# Minibinder substitutions against a lytic transglycosylase

The target was Lytic transglycosylase, catalytic, from Pelobacter propionicus.

Target sequence: MPHTPMRRLIPIILSLILSPNAGWGFCFEEAGQTYGISPEILYNIASVESGFNPYAVNKNKNGSYDYGLMQINSIWAKKLGTERWKALSDPCTNVMTGAWILSQCISSYGYTWRGIGCYNSRTPELNKIYARKIFASIVKHRKLATQTSLIASAKKPEELSEQGQITPWEEIISHDDSK

Starting binder sequence: MDKIVDVMQIVAETLDLPEDETFDINEKVLEKIDESGKFDSEIVLKIMAEVLSESGVDFKEEVEAIKEAIKEIFGE

Predicted complex (target, then binder):
């Protein structure tokens, strides 16, 4: 009965990709699936932490620094080891590591706003301030996504009726890994 | 989490709640859901109604719309 579906997904996706530079960058979806965390939460942490800048570096008052997309604190360097720490320059590795750190917070405080705020601080006041920032970022990005979808919908019937140019979503969704 | 944020967006829009108040309610709802160890549409509605009442938010006229939205988000 241990029929883990993860092996079935990986070979199909890898073998069928034409290897374009098609947005495999930051791995929010993969990190979310790996750690049981909403990719939307991870996306909005990256937005708040770095503005999606994979090279962001910020020094802290205690002499530590935060690095990359998810602003991984340098106190983690010892636990990760030199090789993994160096790899954080890769955006996908940075997101995976940030998700792993967040998963420990969630284990401590539950999958709650307190758990999310733990990514920044365990001090209650600072925790809540951070959690509110992430919540506000989610609201903002959902509002922008709705606005973009409305614009796309307004153009879509016209494009479909005239040119037959098919939106790529049919090609993106046309894989058989669901069966 | 995503479903609870979805629910809270709809509740906030339906009741015209400011974002700060919406966050405070969402925080309490998620804490209570975590404590209950259960996650279905009936538990979410019960907890949402409890937290809204404790927060002094009147939702009596909107309760059926909120119920329907929660059921739809949970795929029911």
């Amino acid at each position: 009965m241990p029929h883990t579906p993860m092996r079935r997904l990986i070979p199909i996706i890898l073998s069928l990709i034409l290897s374009p530079n098609a947005g495999w960058g930051f791995c929010f979806e993969e990190a979310g699936q790996t750690y049981g965390i909403s990719p939307e939460i991870l996306y909005n942490i990256a937005s708040v932490e770095s503005g999606f800048n994979p090279y962001a570096v910020n020094k802290n008052k205690n002499g530590s620094y935060d690095y990359g997309l998810m602003q991984i604190n340098s106190i983690w360097a010892k636990k990760l080891g030199t090789e993994r720490w160096k790899a954080l320059s890769d955006p996908c590795t940075n997101v995976m590591t940030g998700a792993w750190i967040l998963s420990q917070c969630i284990s401590s405080y539950g999958y709650t706003w307190r758990g999310i705020g733990c990514y920044n601080s365990r001090t209650p006041e600072l925790n809540k301030i951070y959690a509110r920032k992430i919540f506000a970022s989610i609201v903002k990005h959902r509002k922008l996504a709705t606005q973009t979808s409305l614009i796309a919908s307004a153009k879509k019937p016209e494009e479909l009726s005239e040119q037959g140019q098919i939106t790529p979503w049919e090609e993106i969704i046309s894989h058989d890994d669901s069966k | 989490m995503d479903k609870i944020v979805d629910v809270m967006q709809i509740v906030a829009e339906t009741l015209d709640l400011p974002e700060d108040e919406t966050f405070d309610i969402n925080e309490k709802v998620l804490e209570k859901i975590d404590e209950s160890g259960k996650f279905d549409s009936e538990i979410v509605l019960k907890i949402m109604a409890e937290v809204l009442s404790e927060s002094g938010v009147d939702f009596k006229e909107e309760v059926e719309a909120i119920k329907e939205a929660i059921k739809e988000i949970f795929g029911e």

All structures and binding effects below were predicted rather than measured, and experiments might show otherwise.

## 1. F23L+E31Y

F23L+E31Y was expected to hurt binding severely relative to the starting design, the initial baseline. In binder helix 2, F23 had nestled among target W113, K128, A131, R132 and F135, while E31 had rested on target T112. The mutant could not be placed reliably. Leucine may have filled the aromatic site poorly, but its effect could not be separated from that of E31Y.

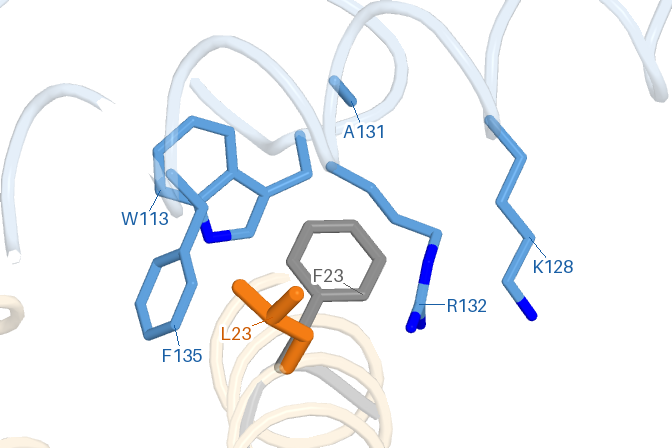
F23L overlaid on the earlier pose, with the old side chain gray, the new one orange and target W113, K128, A131, R132 and F135 blue. In every panel, a dashed line is a polar contact in that particular model; a bond that most other predictions lack is treated as absent in the text.

## 2. D6S

D6S was expected to make little difference and was not kept. In binder helix 1, D6 had formed a salt bridge with target R142, and serine made a hydrogen bond there instead. The pose shifted, separating binder E19 from target F135 and A136, and binder L30 from target T112. A neutral polar partner for the arginine appeared to be enough.

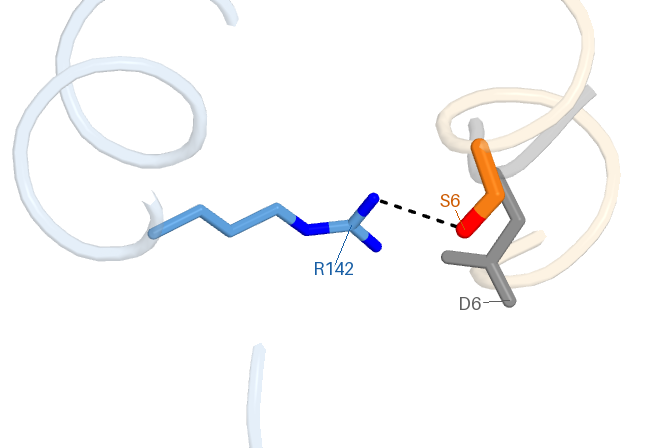
D6S beside target R142.

## 3. Q9S+F23K

Together, Q9S+F23K were expected to hurt badly. Q9, in binder helix 1, had only grazed target V139 and R142, whereas F23 had been well surrounded. No dependable pose emerged. Lysine would bring a positive charge close to target K128 and R132, a plausible cause, although Q9S could also have contributed.

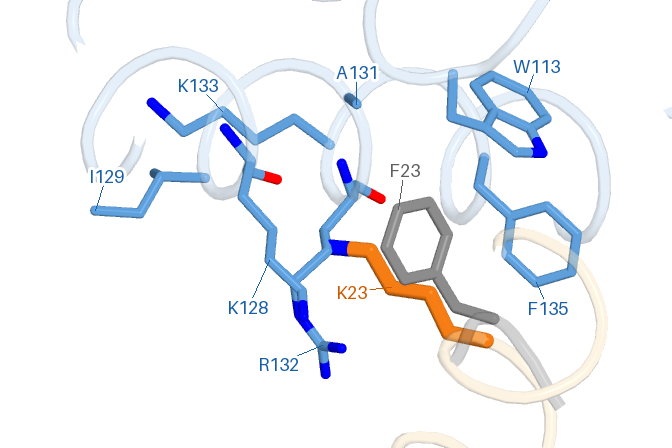
F23K overlaid on the earlier pose, among target residues including W113, K128, R132 and F135.

## 4. D2E+F23Y

The prediction for D2E+F23Y was that it would hurt greatly. In binder helix 1, D2 had hydrogen-bonded to target S38, near the like charge of target E40. The longer glutamate touched that serine without the bond. In the shifted pose, binder Y23 kept the phenylalanine's partners except target K128. Either the lost hydrogen bond or a poorly accommodated tyrosine hydroxyl might have been responsible.

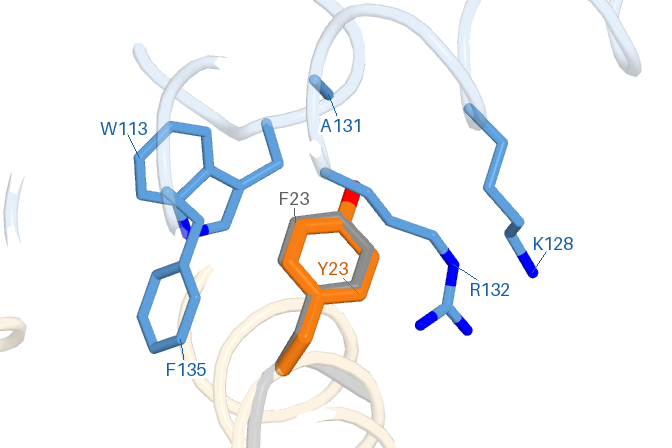
F23Y with target W113, K128, A131, R132 and F135, the old binder overlaid on the new pose.

## 5. E19M+L30F

E19M+L30F was expected to hurt by a wide margin. Both positions lay in binder helix 2, where E19 had leaned on target F135 and A136, and L30 on target T112 and W113. A rigid ring at position 30 may have crowded the interface, but with no reliable pose for the mutant, neither substitution could be singled out.

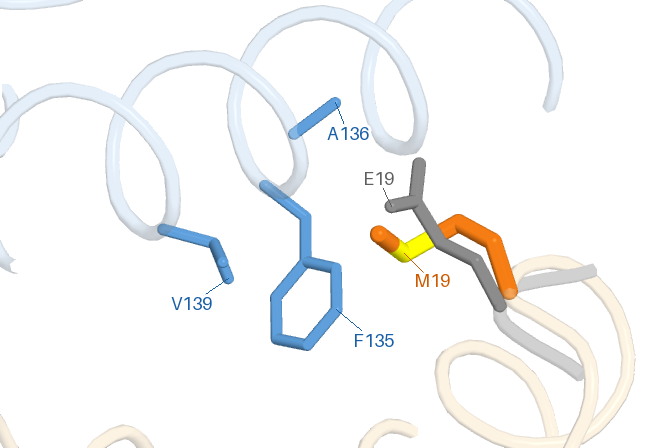
E19M beside target F135, A136 and V139.

## 6. Q9L

Q9L was expected to help, and this mutant became the baseline. Where the helix 1 glutamine had only brushed target V139 and R142, leucine settled against target I138 and R142. A nonpolar side chain probably suited the isoleucine and the arginine's hydrocarbon stem better than an amide did.

The binder also moved, bringing its I4 onto target Y111 and its V5 onto target E40 and I41, while its M1 left target T112 and I116. The predicted gain may therefore have involved more than the local packing.

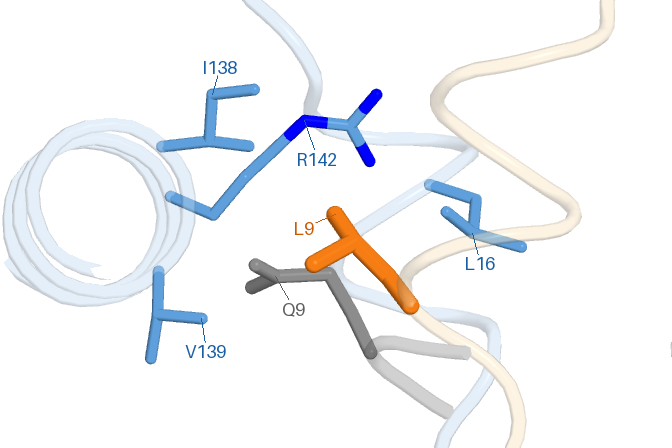
Q9L with target L16, I138, V139 and R142, the old binder overlaid on the new pose.

## 7. L9I+F23V

Against the new baseline, L9I+F23V was expected to hurt severely. Binder L9 had contacted target I138 and R142, and binder F23 had lain against target W113, A131, R132 and F135. The mutant's placement was uncertain. Both new residues branch close to the backbone, which helices tend to disfavor, and valine was probably too short to replace the ring. Their separate effects remained unknown.

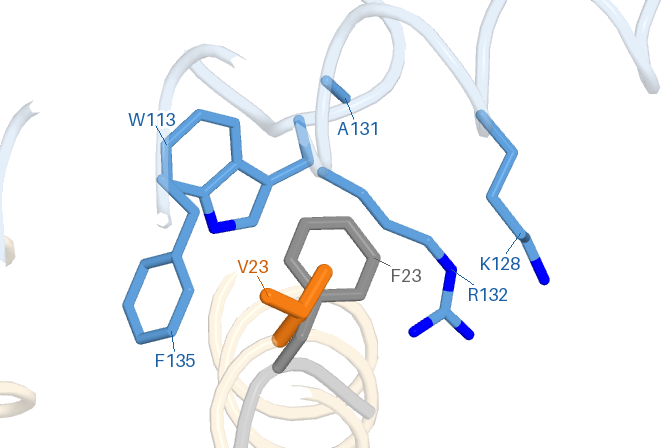
F23V overlaid on the earlier pose, with target W113, K128, A131, R132 and F135.

## 8. T22V+F23Y

T22V+F23Y was expected to hurt greatly. In binder helix 2, valine retained the threonine's contact with target F135, and tyrosine kept the ring's partners while adding target K128. As the pose shifted, binder M1 reached target I41 and T112, and binder N26 hydrogen-bonded to target W113, but binder I4 and V5 lost the contacts gained with Q9L.

These exchanges did not explain so large a drop. F23Y was shared with mutant 4, which cast suspicion on the hydroxyl without isolating it.

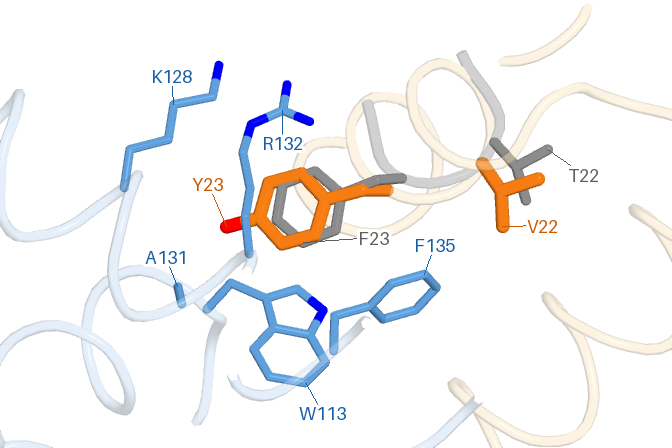
T22V+F23Y with target W113, K128, A131, R132 and F135, the old binder overlaid on the new pose.

## 9. F23Q

On its own, F23Q was expected to hurt badly. With the binder's ring gone from its seat against target W113, A131, R132 and F135, no trustworthy pose was found. Here the loss belonged to position 23 alone. A flexible, polar amide apparently could not stand in for a broad hydrophobic face.

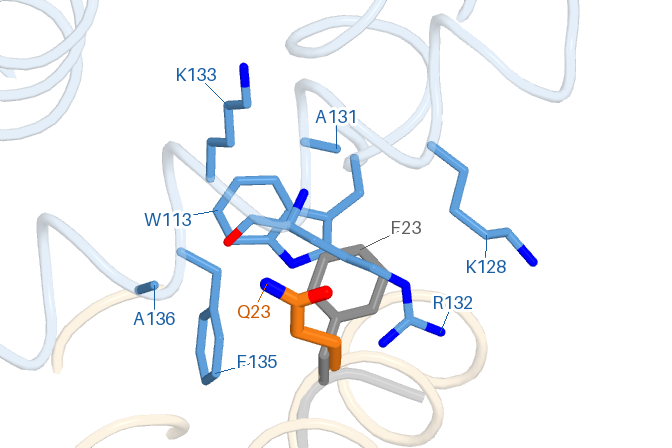
F23Q overlaid on the earlier pose, among target residues including W113, A131, R132 and F135.

## 10. E13Y

E13Y was expected neither to help nor to hurt, so the baseline stood. In binder helix 1, glutamate had rested against target I12, whereas tyrosine only skimmed target R142. The ring seemed to find no surface on which to bury itself usefully.

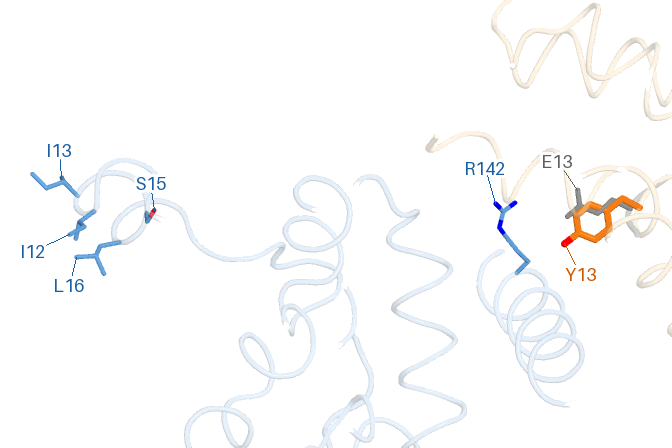
E13Y with target I12, I13, S15, L16 and R142.

## 11. E72K

Predicted binding stayed about level with E72K, which was not carried forward. E72, in binder helix 4, had made only glancing contact with target I13, and lysine had no consistent partner. The charge reversal was probably tolerated because the position was peripheral.

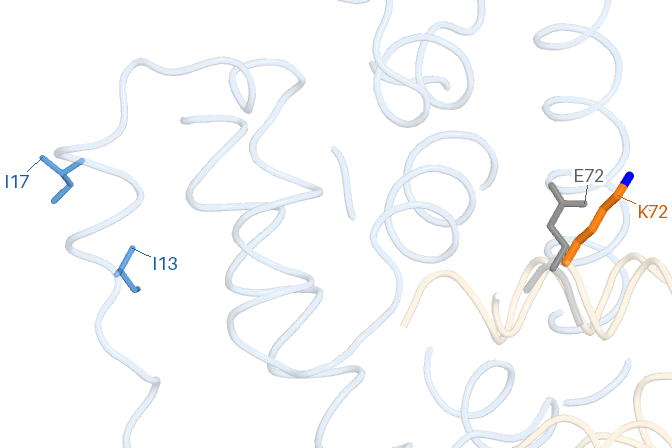
E72K with target I13 and I17.

## 12. M1L+E13D

M1L+E13D was expected to hurt. In the binder's N-terminal loop, leucine kept the methionine's contact with target Y111 and added target I41, while the shorter D13 lost touch with target I12. The pose shifted, so that binder L9 gained target F135 but binder I4 and V5 came away from target Y111, E40 and I41. The rearranged packing may have been less favorable, though either substitution could have caused it.

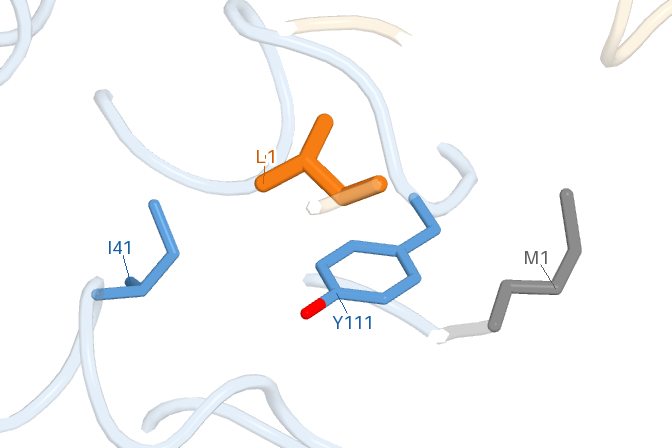
M1L with target I41 and Y111, the old binder overlaid on the new pose.

## 13. M1I

The single substitution M1I was expected to hurt. Isoleucine touched target Y111, as methionine had. The binder shifted, gaining a hydrogen bond from its N26 to target W113 and losing the packing of its I4 and V5. Taken with mutant 12, this suggested that flexible, unbranched methionine suited the site better than a branched side chain of similar size.

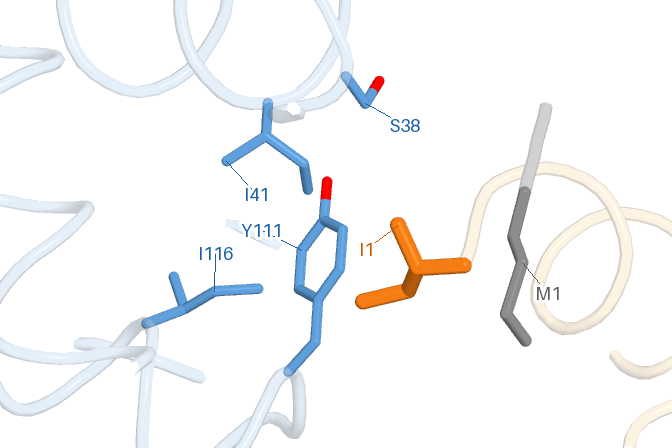
M1I with target S38, I41, Y111 and I116, the old binder overlaid on the new pose.

## 14. F23W

F23W was expected to hurt severely. Tryptophan still met target A131, R132 and F135, but no longer W113. In the altered pose, binder M1, V5 and M8 reached target W113, I138 and F135, respectively, while binder I4 and V5 lost their previous partners. An aromatic ring alone seemed insufficient, and the larger indole probably fitted the site poorly.

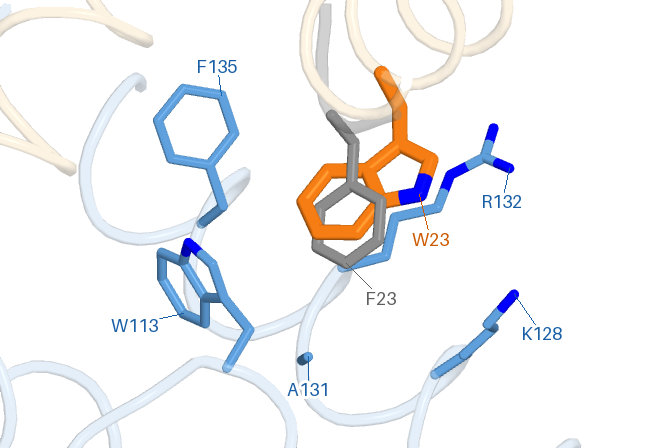
F23W with target W113, K128, A131, R132 and F135.

## 15. K32R

No appreciable change was expected from K32R, and the baseline was retained. Neither lysine nor arginine at this position in binder helix 2 made lasting contact with the target. The substitution preserved the charge and presumably left the interface undisturbed.

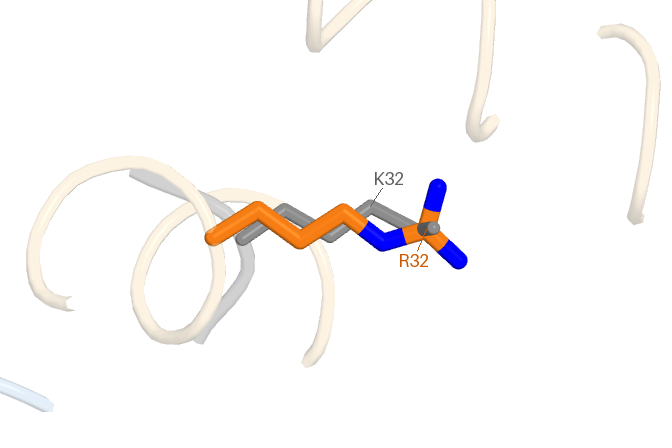
K32R, with no target residue near enough to be drawn.

## 16. E19Q+F39M

E19Q+F39M was expected to help, and both substitutions joined Q9L in the baseline. In binder helix 2, E19 had touched target A136, whereas glutamine lay against target F135 and V139. Position 39, in a binder loop, had no stable target contact before or after. The pose shifted, and binder M1 gained target I41, W113 and I116. Binder I4 and V5 lost their contacts with target Y111, E40 and I41, which thus appeared dispensable.

Removing a charge beside hydrophobic residues may have been useful, but an indirect effect of F39M could not be excluded. E19M had also removed that charge and had fared very poorly alongside L30F, so neutrality was no guarantee.

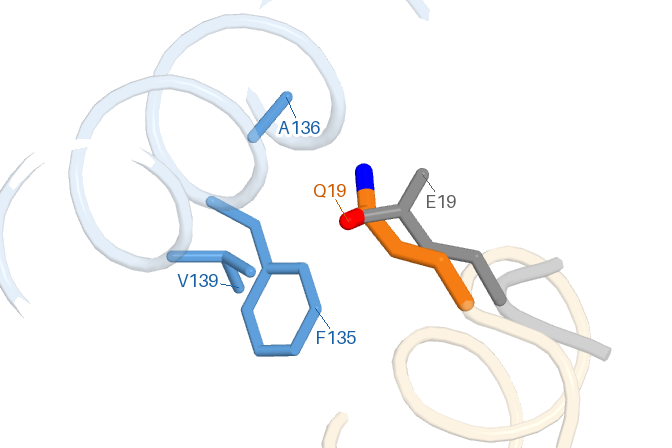
E19Q with target F135, A136 and V139, the old binder overlaid on the new pose.

## 17. D6K

D6K was expected to hurt and was not kept. The salt bridge from binder helix 1 to target R142 disappeared, and lysine lay against target L16 instead. Binder M1 moved from target I41, W113 and I116 to target G36, while binder I4 and V5 regained target Y111 and E40, respectively. Since serine had been tolerated here in the starting design, repulsion from the arginine or the lysine's length seemed a likelier cause than the missing salt bridge alone.

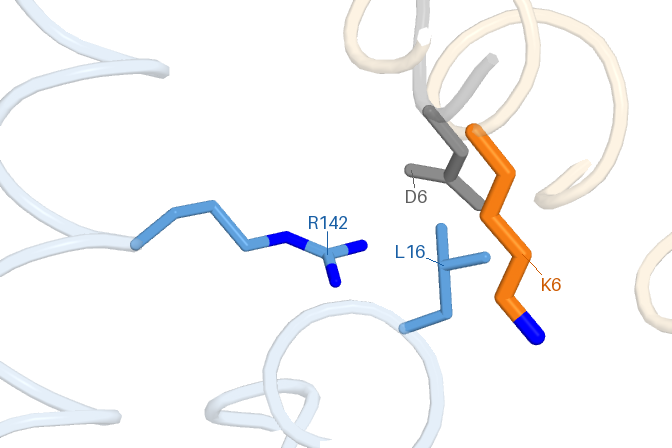
D6K with target L16 and R142, the old binder overlaid on the new pose.

## Final design

The best design carried Q9L+E19Q+F39M. Together these substitutions were expected to help greatly relative to the start, and the interface was predicted with confidence.

Final binder sequence: MDKIVDVMLIVAETLDLPQDETFDINEKVLEKIDESGKMDSEIVLKIMAEVLSESGVDFKEEVEAIKEAIKEIFGE

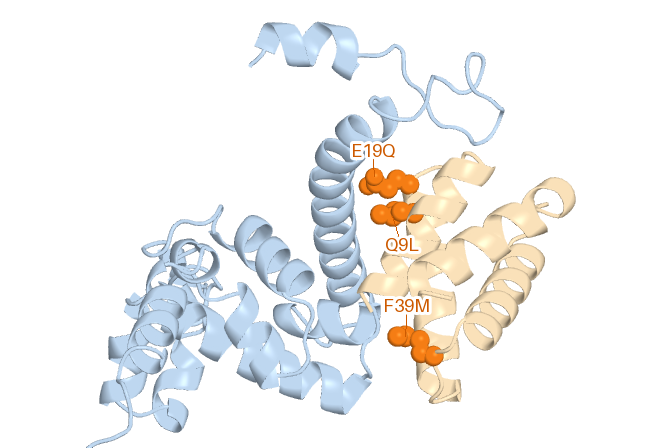
The whole final complex, with the target pale blue, the binder pale orange and the side chains that differ from the start as orange spheres.

## What the predictions favored

Above all, the predictions favored phenylalanine at binder position 23, seated among target W113, K128, A131, R132 and F135. Glutamine and tryptophan were each expected to hurt severely, as was every double mutant with leucine, lysine, valine or tyrosine there.

Elsewhere on the binder, they favored leucine at 9, finally against target F135 and R142, and methionine over branched residues at 1, against target I41, Y111, W113 and I116. Glutamine at 19, beside target F135 and V139, was supported only in combination with F39M. Position 6, facing target R142, accepted aspartate or serine, while lysine was one to avoid.

The favored design also matched the target's basic residues with acids: binder D20 with R132, D24 with K128 and R132, E27 with K128, and E31 with R114. Binder D2 and N26 hydrogen-bonded to target S38 and W113, respectively, and binder T22, L30 and D34 added packing around target F135, W113 and T112. None of these binder positions was varied alone, so their individual worth remained uncertain. Single substitutions at the peripheral binder positions 13, 32 and 72 offered no predicted gain.